# Antibody Fv mutants against a putative iron-only hydrogenase system regulator

The target is a bacterial putative iron-only hydrogenase system regulator, or possibly one domain of it.

Target sequence: MNNRIGVVGIVIEDSQQVDKINDILHVHAGVIAGRMGIPHPNGRDVNVISIVVDGTTDDIGSLTGKLGVLNGVSVKSALSKKTY

Starting Fv, with VH and VL each numbered sequentially: VH: QVQLVESGGGVVQPGGSLRLSCAASGFTFSDYYMHWVRQVPGKGLEWVAIILTSTDLTYYADSVQGRFTISRDNSKKTLFLRMNSLRAEDTAVYYCAKNLNKLGVLEYWGQGTLVTVSS VL: DIQMTQSPSTLSASVGDRVTITCRASQGLRVGVAWYQQKPGKAPKLLIYKSSTLQSGVPSRFSGSGSGTEFTLTITSLQPEDFATYYCQQPKALLTFGQGTKVEIK

The two are predicted to dock like this:
């Protein structure tokens, strides 16, 4: 079917969730075209991961759904209006 | 030498329940994702479920979502599949499989255990 | 779900033949495919992953190629032990297999 391309922002305020997040990202590697992470600056217990996604709305929704139920994790996406 | 041995298969009536086990040896069990895959005799392969190294991280095929539960006991090096609300279409050989690294690729397989759902 | 379609479904060949099996994905696959061999009454065995990487212990007559939506498994000189059913598999979050290709003796 048709893919959407976009970004997913992941803000992690519970550092104990980082290993789970990394495992989820590994399982969904087929929809991830790129990744950048910034460990918490200024000593704050916050981590930020930004990923470029390329997948159907079902593929991306499965990824964001798994991440979004984790305690202390905020997930937001911006996806293309066109499909490819 | 990696070894995966499934057990717990058998004949069960529709609507019944069954618990499969897979005994693992020859690798650090807790480091690897584990899968169940099934095959109707004479037919193709169908992936069933995966459990990650965080034991609460699980994924299921749509055909079994809500009815099957994958779990693991890392201290006993054992993988489980609890199957509830069984249907005739669940009749299959069930294989336990070890994930390759973190790639979603099934590196080693057990020899399978047969589940037959019939009245 | 990503549908994986193999062709042919059945293939008749002789020892020594070059055999090519094709797998088509319903959408592009960034991480490639895996290939498995299964003999009657036995569990599948991994041959190739990431489309072209040979698993340890698999003979060099097996090779894989492809990208995007089209992938191939090639056996360059078919041996008696190669008569089996072959499956492709996509490794996205919800794994799916092709329907299989049975390679039979001619």
């Amino acid at each position: 079917m048709n893919n959407r391309i976009g970004v997913v922002g992941i803000v992690i305020e519970d550092s104990q969730q980082v290993d789970k997040i990394n495992d989820i990202l590994h399982v969904h590697a087929g929809v991830i075209a790129g990744r950048m992470g910034i460990p918490h600056p200024n000593g704050r217990d916050v981590n930020v991961i930004s990923i470029v996604v390329d997948g159907t709305t079902d593929d991306i929704g499965s990824l964001t759904g798994k991440l979004g139920v984790l305690n202390g994790v905020s997930v937001k996406s911006a996806l293309s209006k066109k499909t490819y | 030498q990696v070894q995966l041995v499934e057990s717990g298969g058998g004949v069960v009536q529709p609507g019944g329940s069954l618990r499969l086990s897979c005994a693992a040896s020859g690798f650090t069990f807790s480091d690897y994702y584990m899968h169940w895959v099934r095959q109707v005799p004479g037919k193709g392969l169908e992936w069933v479920a995966i459990i990650l190294t965080s034991t609460d991280l699980t994924y299921y095929a749509d055909s079994v979502q809500g009815r099957f539960t994958i779990s693991r006991d890392n201290s006993k090096k054992t993988l489980f599949l609890r199957m509830n609300s069984l249907r005739a279409e669940d009749t299959a050989v069930y294989y336990c499989a070890k994930n390759l690294n973190k790639l979603g690729v099934l590196e080693y397989w057990g020899q399978g255990t047969l589940v037959t759902v019939s009245s | 779900d990503i549908q994986m379609t193999q062709s042919p479904s059945t293939l008749s060949a002789s020892v020594g033949d070059r055999v090519t099996i094709t797998c088509r994905a319903s959408q592009g696959l960034r991480v490639g495919v895996a290939w498995y061999q299964q003999k009657p009454g036995k569990a599948p065995k991994l041959l190739i992953y990431k489309s072209s990487t040979l698993q340890s212990g698999v003979p060099s007559r097996f090779s894989g190629s492809g990208s995007g939506t089209e992938f191939t498994l090639t056996i360059t000189s078919l041996q008696p032990e190669d008569f089996a059913t072959y499956y492709c598999q996509q490794p996205k979050a919800l794994l799916t297999f092709g329907q299989g290709t049975k390679v039979e003796i001619k």

All structures and binding outcomes described here are computer predictions, not measurements.

## 1. Glutamine in place of VH Asp56

Predicted affinity is lower with glutamine in place of VH Asp56. The aspartate, in CDR-H2, forms a salt bridge with target Lys20. The mutant cannot be positioned reliably, but losing the negative charge beside that lysine is a plausible cause. The starting design remains the incumbent.

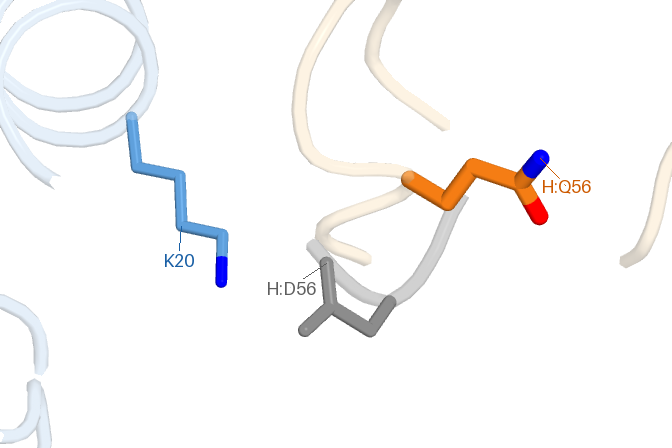
Glutamine (orange) in place of VH Asp56 (gray), with target Lys20 (blue). These views use one predicted model apiece and draw its polar contacts as dashes; the text counts only contacts that most of the models share.

## 2. Leucine in place of VL Val31

Leucine in place of VL Val31 leaves predicted affinity about the same. Either side chain rests against target Ala29 and Gly30, so the extra carbon at this CDR-L1 position apparently finds no useful new surface. Valine stays.

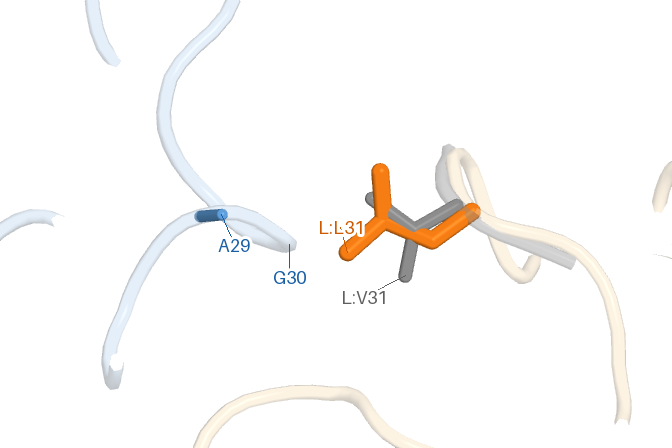
Leucine in place of VL Val31, with target Ala29 and Gly30.

## 3. Glycine in place of VL Lys92

Glycine in place of VL Lys92 is expected to enhance affinity. The lysine, in CDR-L3, lies against target Gly30 and Val31 and forms a salt bridge with target Asp59. Glycine gives these up and only grazes target Val27, while VL Arg30 gains contact with target Gly30. Accommodating the long side chain may cost more than its salt bridge returns. This mutant becomes the incumbent.

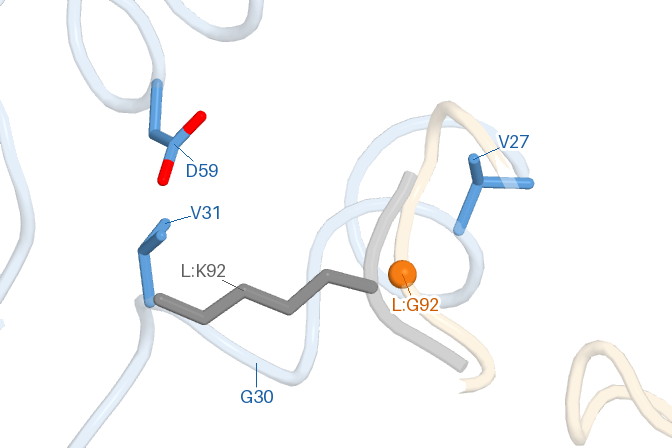
Glycine in place of VL Lys92, with target Val27, Gly30, Val31 and Asp59.

## 4. Phenylalanine in place of VH Tyr33

The modelled interface improves with phenylalanine in place of VH Tyr33. This CDR-H1 ring still sits against target Asp23 but no longer hydrogen-bonds to it. Elsewhere, VH Thr58 loses its backbone hydrogen bond to target Lys66, and VH Tyr59 loses its contacts with target Val27 and His28.

These losses do not explain the gain. One possibility is that the hydroxyl is costly to strip of water and adds little, since target Asp23 already has polar partners in VH Thr53 and Lys102. The change is kept.

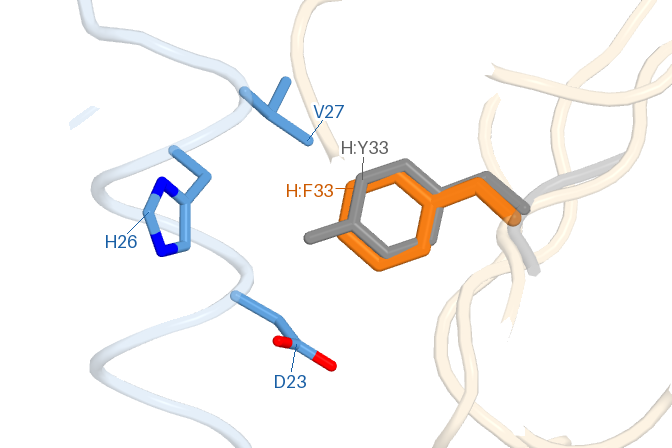
Phenylalanine in place of VH Tyr33, with target Asp23, His26 and Val27.

## 5. Arginine in place of VL Gly92

With arginine in place of VL Gly92, predicted affinity is much lower. Where glycine hardly reaches the target, arginine restores the original lysine's contacts with target Gly30 and Val31 and its salt bridge to target Asp59. VH Phe33 also gains contact with target His26.

However, VL Gln27 loses a hydrogen bond to target Asp59, VL Val31 leaves target Ala29, and VL Ala93 leaves target His28. Together with mutant 3, this suggests that a long basic side chain here disturbs the fit of the surrounding loops. Glycine is retained.

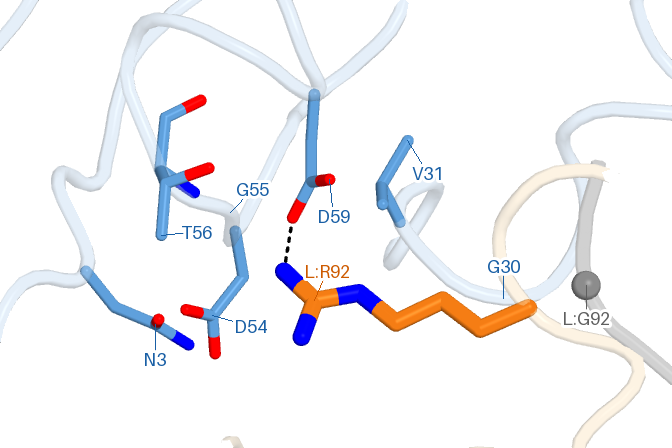
Arginine in place of VL Gly92, with target residues including Gly30, Val31 and Asp59.

## 6. Glutamine in place of VH Phe33 and methionine in place of VL Val31

Glutamine in place of VH Phe33, combined with methionine in place of VL Val31, is predicted to be very harmful. In the incumbent, the phenylalanine meets target Asp23 and the valine meets target Ala29 and Gly30. The mutant's geometry is too uncertain to assign new contacts, and the effects of the two changes cannot be separated. Neither is carried forward.

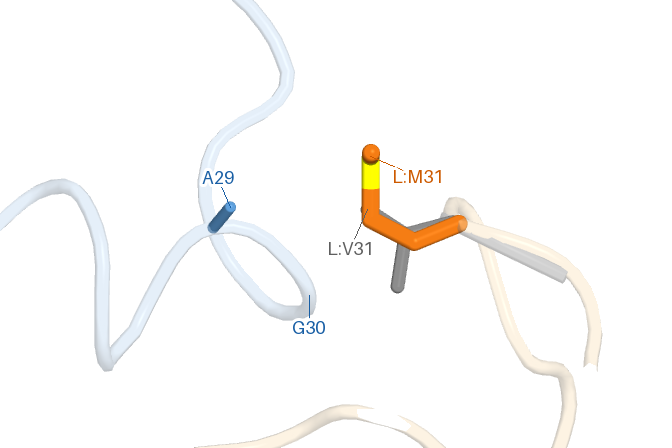
Methionine in place of VL Val31, superimposed on the incumbent's pose, with target Ala29 and Gly30.

## 7. Asparagine in place of VH Lys102

Asparagine in place of VH Lys102 is expected to reduce affinity sharply. The lysine reaches from CDR-H3 to form a salt bridge with target Asp23 and lies against target His26. No dependable arrangement emerges for the mutant, but a short, neutral amide probably lacks both the reach and the charge for this role. The incumbent stands.

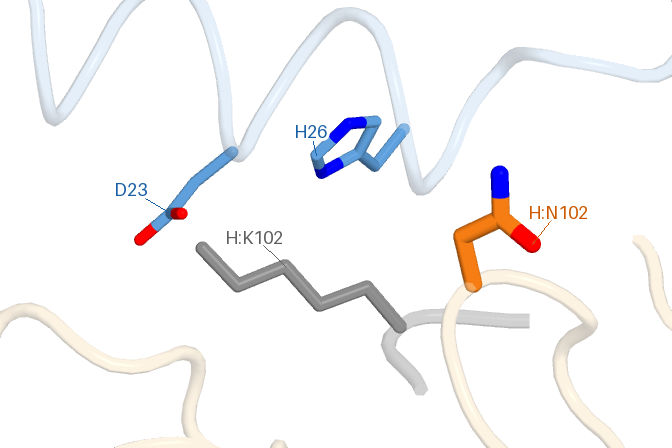
Asparagine in place of VH Lys102, with target Asp23 and His26.

## 8. Aspartate in place of VH Asn99

Predicted affinity is higher with aspartate in place of VH Asn99. Neither residue at this CDR-H3 position touches the target consistently, so the contacts offer no explanation, although an indirect effect on loop shape is possible. The aspartate is carried forward.

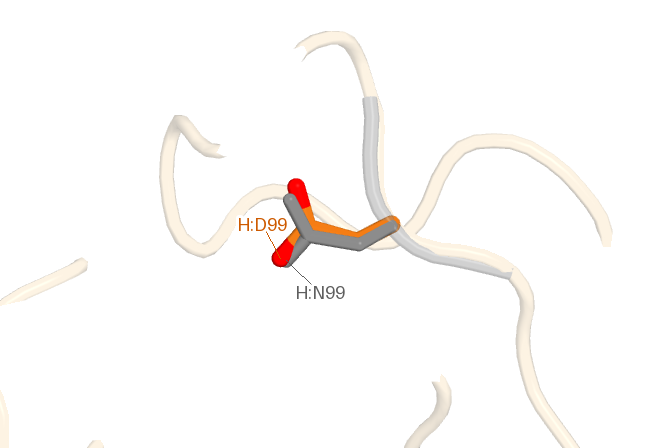
Aspartate in place of VH Asn99, with no target residue near enough to show.

## 9. Leucine in place of VH Tyr59

The modelled interface deteriorates greatly with leucine in place of VH Tyr59. In the current incumbent, this CDR-H2 tyrosine again lies against target Val27, His28 and Lys66 and hydrogen-bonds to that histidine. Leucine keeps only the contact with target Lys66. Hydrophobic character alone seems a poor substitute for the ring's reach and its hydroxyl, and tyrosine stays.

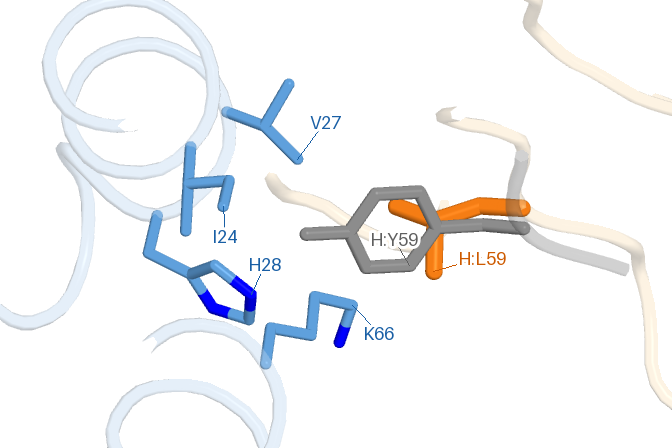
Leucine in place of VH Tyr59, with target Ile24, Val27, His28 and Lys66.

## 10. Glutamine in place of VH Thr58

Glutamine in place of VH Thr58 is predicted to be harmless, with no clear benefit. In the incumbent, the backbone of this CDR-H2 threonine hydrogen-bonds to target Lys66, whereas glutamine has no persistent contact with the target. That bond therefore appears to contribute little. The incumbent is unchanged.

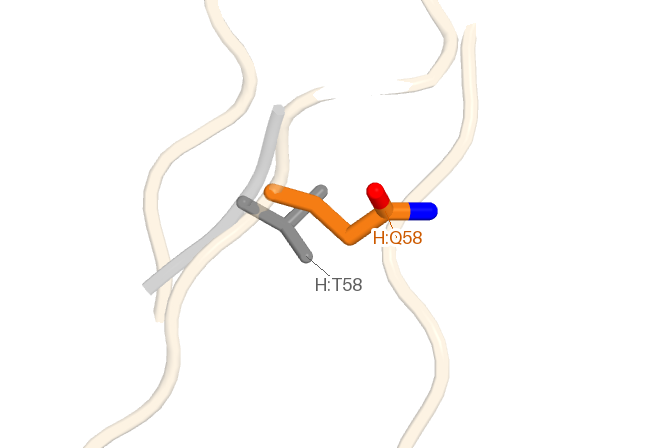
Glutamine in place of VH Thr58, with no target residue close enough to draw.

## 11. Aspartate in place of VH Tyr59

Aspartate in place of VH Tyr59 gives much lower predicted affinity. It stays against target Lys66, adding a salt bridge to it and a hydrogen bond to target Ser62, but loses the tyrosine's contacts with target Val27 and His28. VH Phe33 gains contact with target Val27, while VH Asp62 and VL Asp1 come close to the like-charged target Asp58.

As with leucine, losing the ring's contacts is a likely cause, here perhaps compounded by repulsion. The change is not adopted.

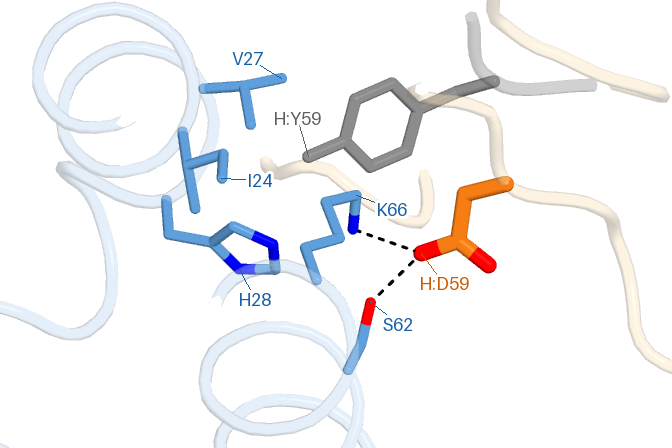
Aspartate in place of VH Tyr59, with target Ile24, Val27, His28, Ser62 and Lys66.

## 12. Tryptophan in place of VH Phe33

Tryptophan in place of VH Phe33 is expected to reduce affinity. The larger ring keeps the contact with target Asp23 and extends to target His26 and Val27. Broader contact does not account for the decline, though the indole may fit awkwardly against this helix. Phenylalanine remains.

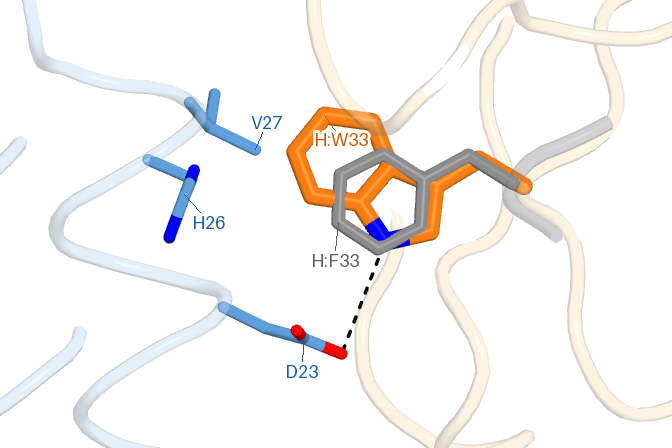
Tryptophan in place of VH Phe33, with target Asp23, His26 and Val27.

## 13. Arginine in place of VH Thr53 and proline in place of VL Leu95

With arginine in place of VH Thr53 and proline in place of VL Leu95, the modelled interface improves. In CDR-H2, the threonine's hydrogen bond to target Asp23 gives way to a salt bridge. In CDR-L3, neither leucine nor proline makes lasting contact with the target. The added positive charge may suit the aspartate, and proline may stiffen its loop, but neither change is tested alone. Both enter the incumbent.

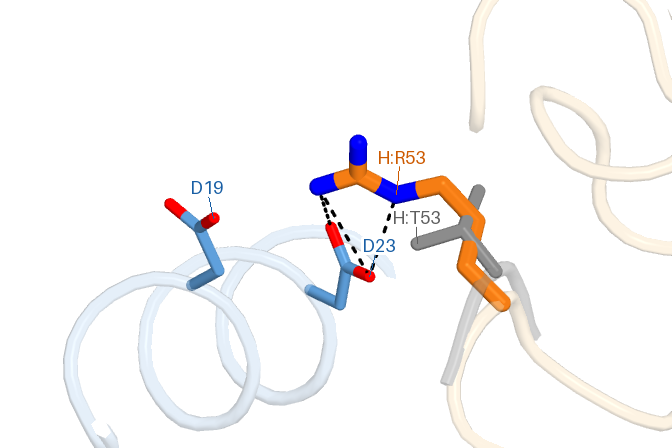
Arginine in place of VH Thr53, with target Asp19 and Asp23.

## 14. Tryptophan in place of VH Phe33

On the new incumbent, tryptophan in place of VH Phe33 is again predicted to be harmful. As before, it adds target His26 and Val27 to the contact that phenylalanine makes with target Asp23. The preference for the smaller ring thus persists with VH Arg53 and VL Pro95 present, and the incumbent stands.

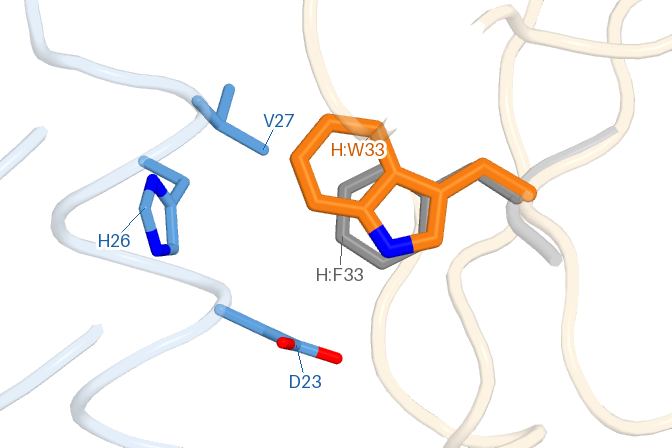
Tryptophan in place of VH Phe33, shown beside target Asp23, His26 and Val27.

## 15. Tyrosine in place of VH Phe33

Tyrosine in place of VH Phe33, a return to the starting residue, lowers predicted affinity. The ring stays against target Asp23 and recovers its hydrogen bond to it. This mirrors mutant 4 and supports the inference that the hydroxyl costs more than the bond provides. Phenylalanine is kept.

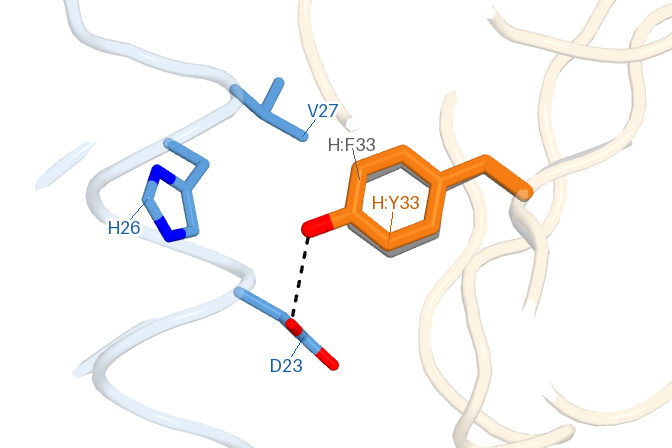
Tyrosine in place of VH Phe33, with target Asp23, His26 and Val27.

## The resulting design

Mutant 13 is the best design overall, with a confidently modelled interface and much higher predicted affinity than the starting Fv. It carries VH Phe33, Arg53 and Asp99, and VL Gly92 and Pro95.

Final sequence: VH: QVQLVESGGGVVQPGGSLRLSCAASGFTFSDYFMHWVRQVPGKGLEWVAIILRSTDLTYYADSVQGRFTISRDNSKKTLFLRMNSLRAEDTAVYYCAKDLNKLGVLEYWGQGTLVTVSS VL: DIQMTQSPSTLSASVGDRVTITCRASQGLRVGVAWYQQKPGKAPKLLIYKSSTLQSGVPSRFSGSGSGTEFTLTITSLQPEDFATYYCQQPGALPTFGQGTKVEIK

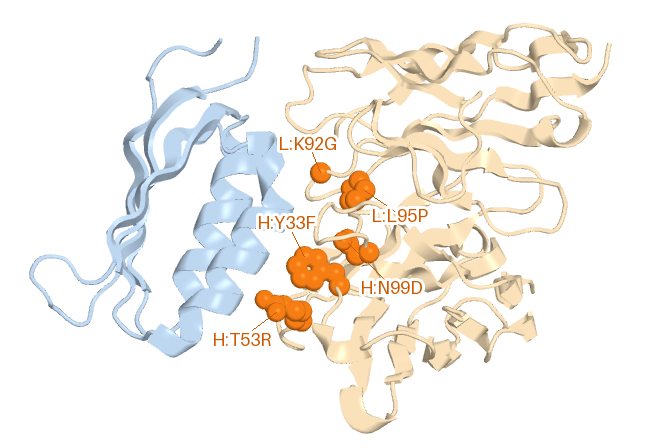
The whole final complex, with the target in pale blue, the Fv in pale orange and side chains that differ from the start as orange spheres.

## What the predictions favor

The predictions favor complementary charges along the helical stretch from target Lys20 to His28. VH Asp56 pairs with target Lys20 and VH Lys102 with target Asp23, and a neutral amide at either VH position is expected to weaken binding. VH Arg53 also pairs with target Asp23, though it is supported only in combination with VL Pro95.

Aromatic positions have distinct needs. At VH 33, phenylalanine is preferred to tyrosine or tryptophan. At VH 59, tyrosine spans target Val27, His28 and Lys66 and is strongly preferred to leucine or aspartate.

VH Leu52 and Leu57 cover target Val27 and Ile24, and VL Arg30 pairs with target Asp54, but these positions are untested. VL 31 accepts valine or leucine, and aspartate is favored at VH 99 despite making no consistent target contact.

The predictions favor glycine over long basic side chains at VL 92. More generally, they argue against gaining a salt bridge to target Asp59 or Lys66 at the expense of neighboring contacts.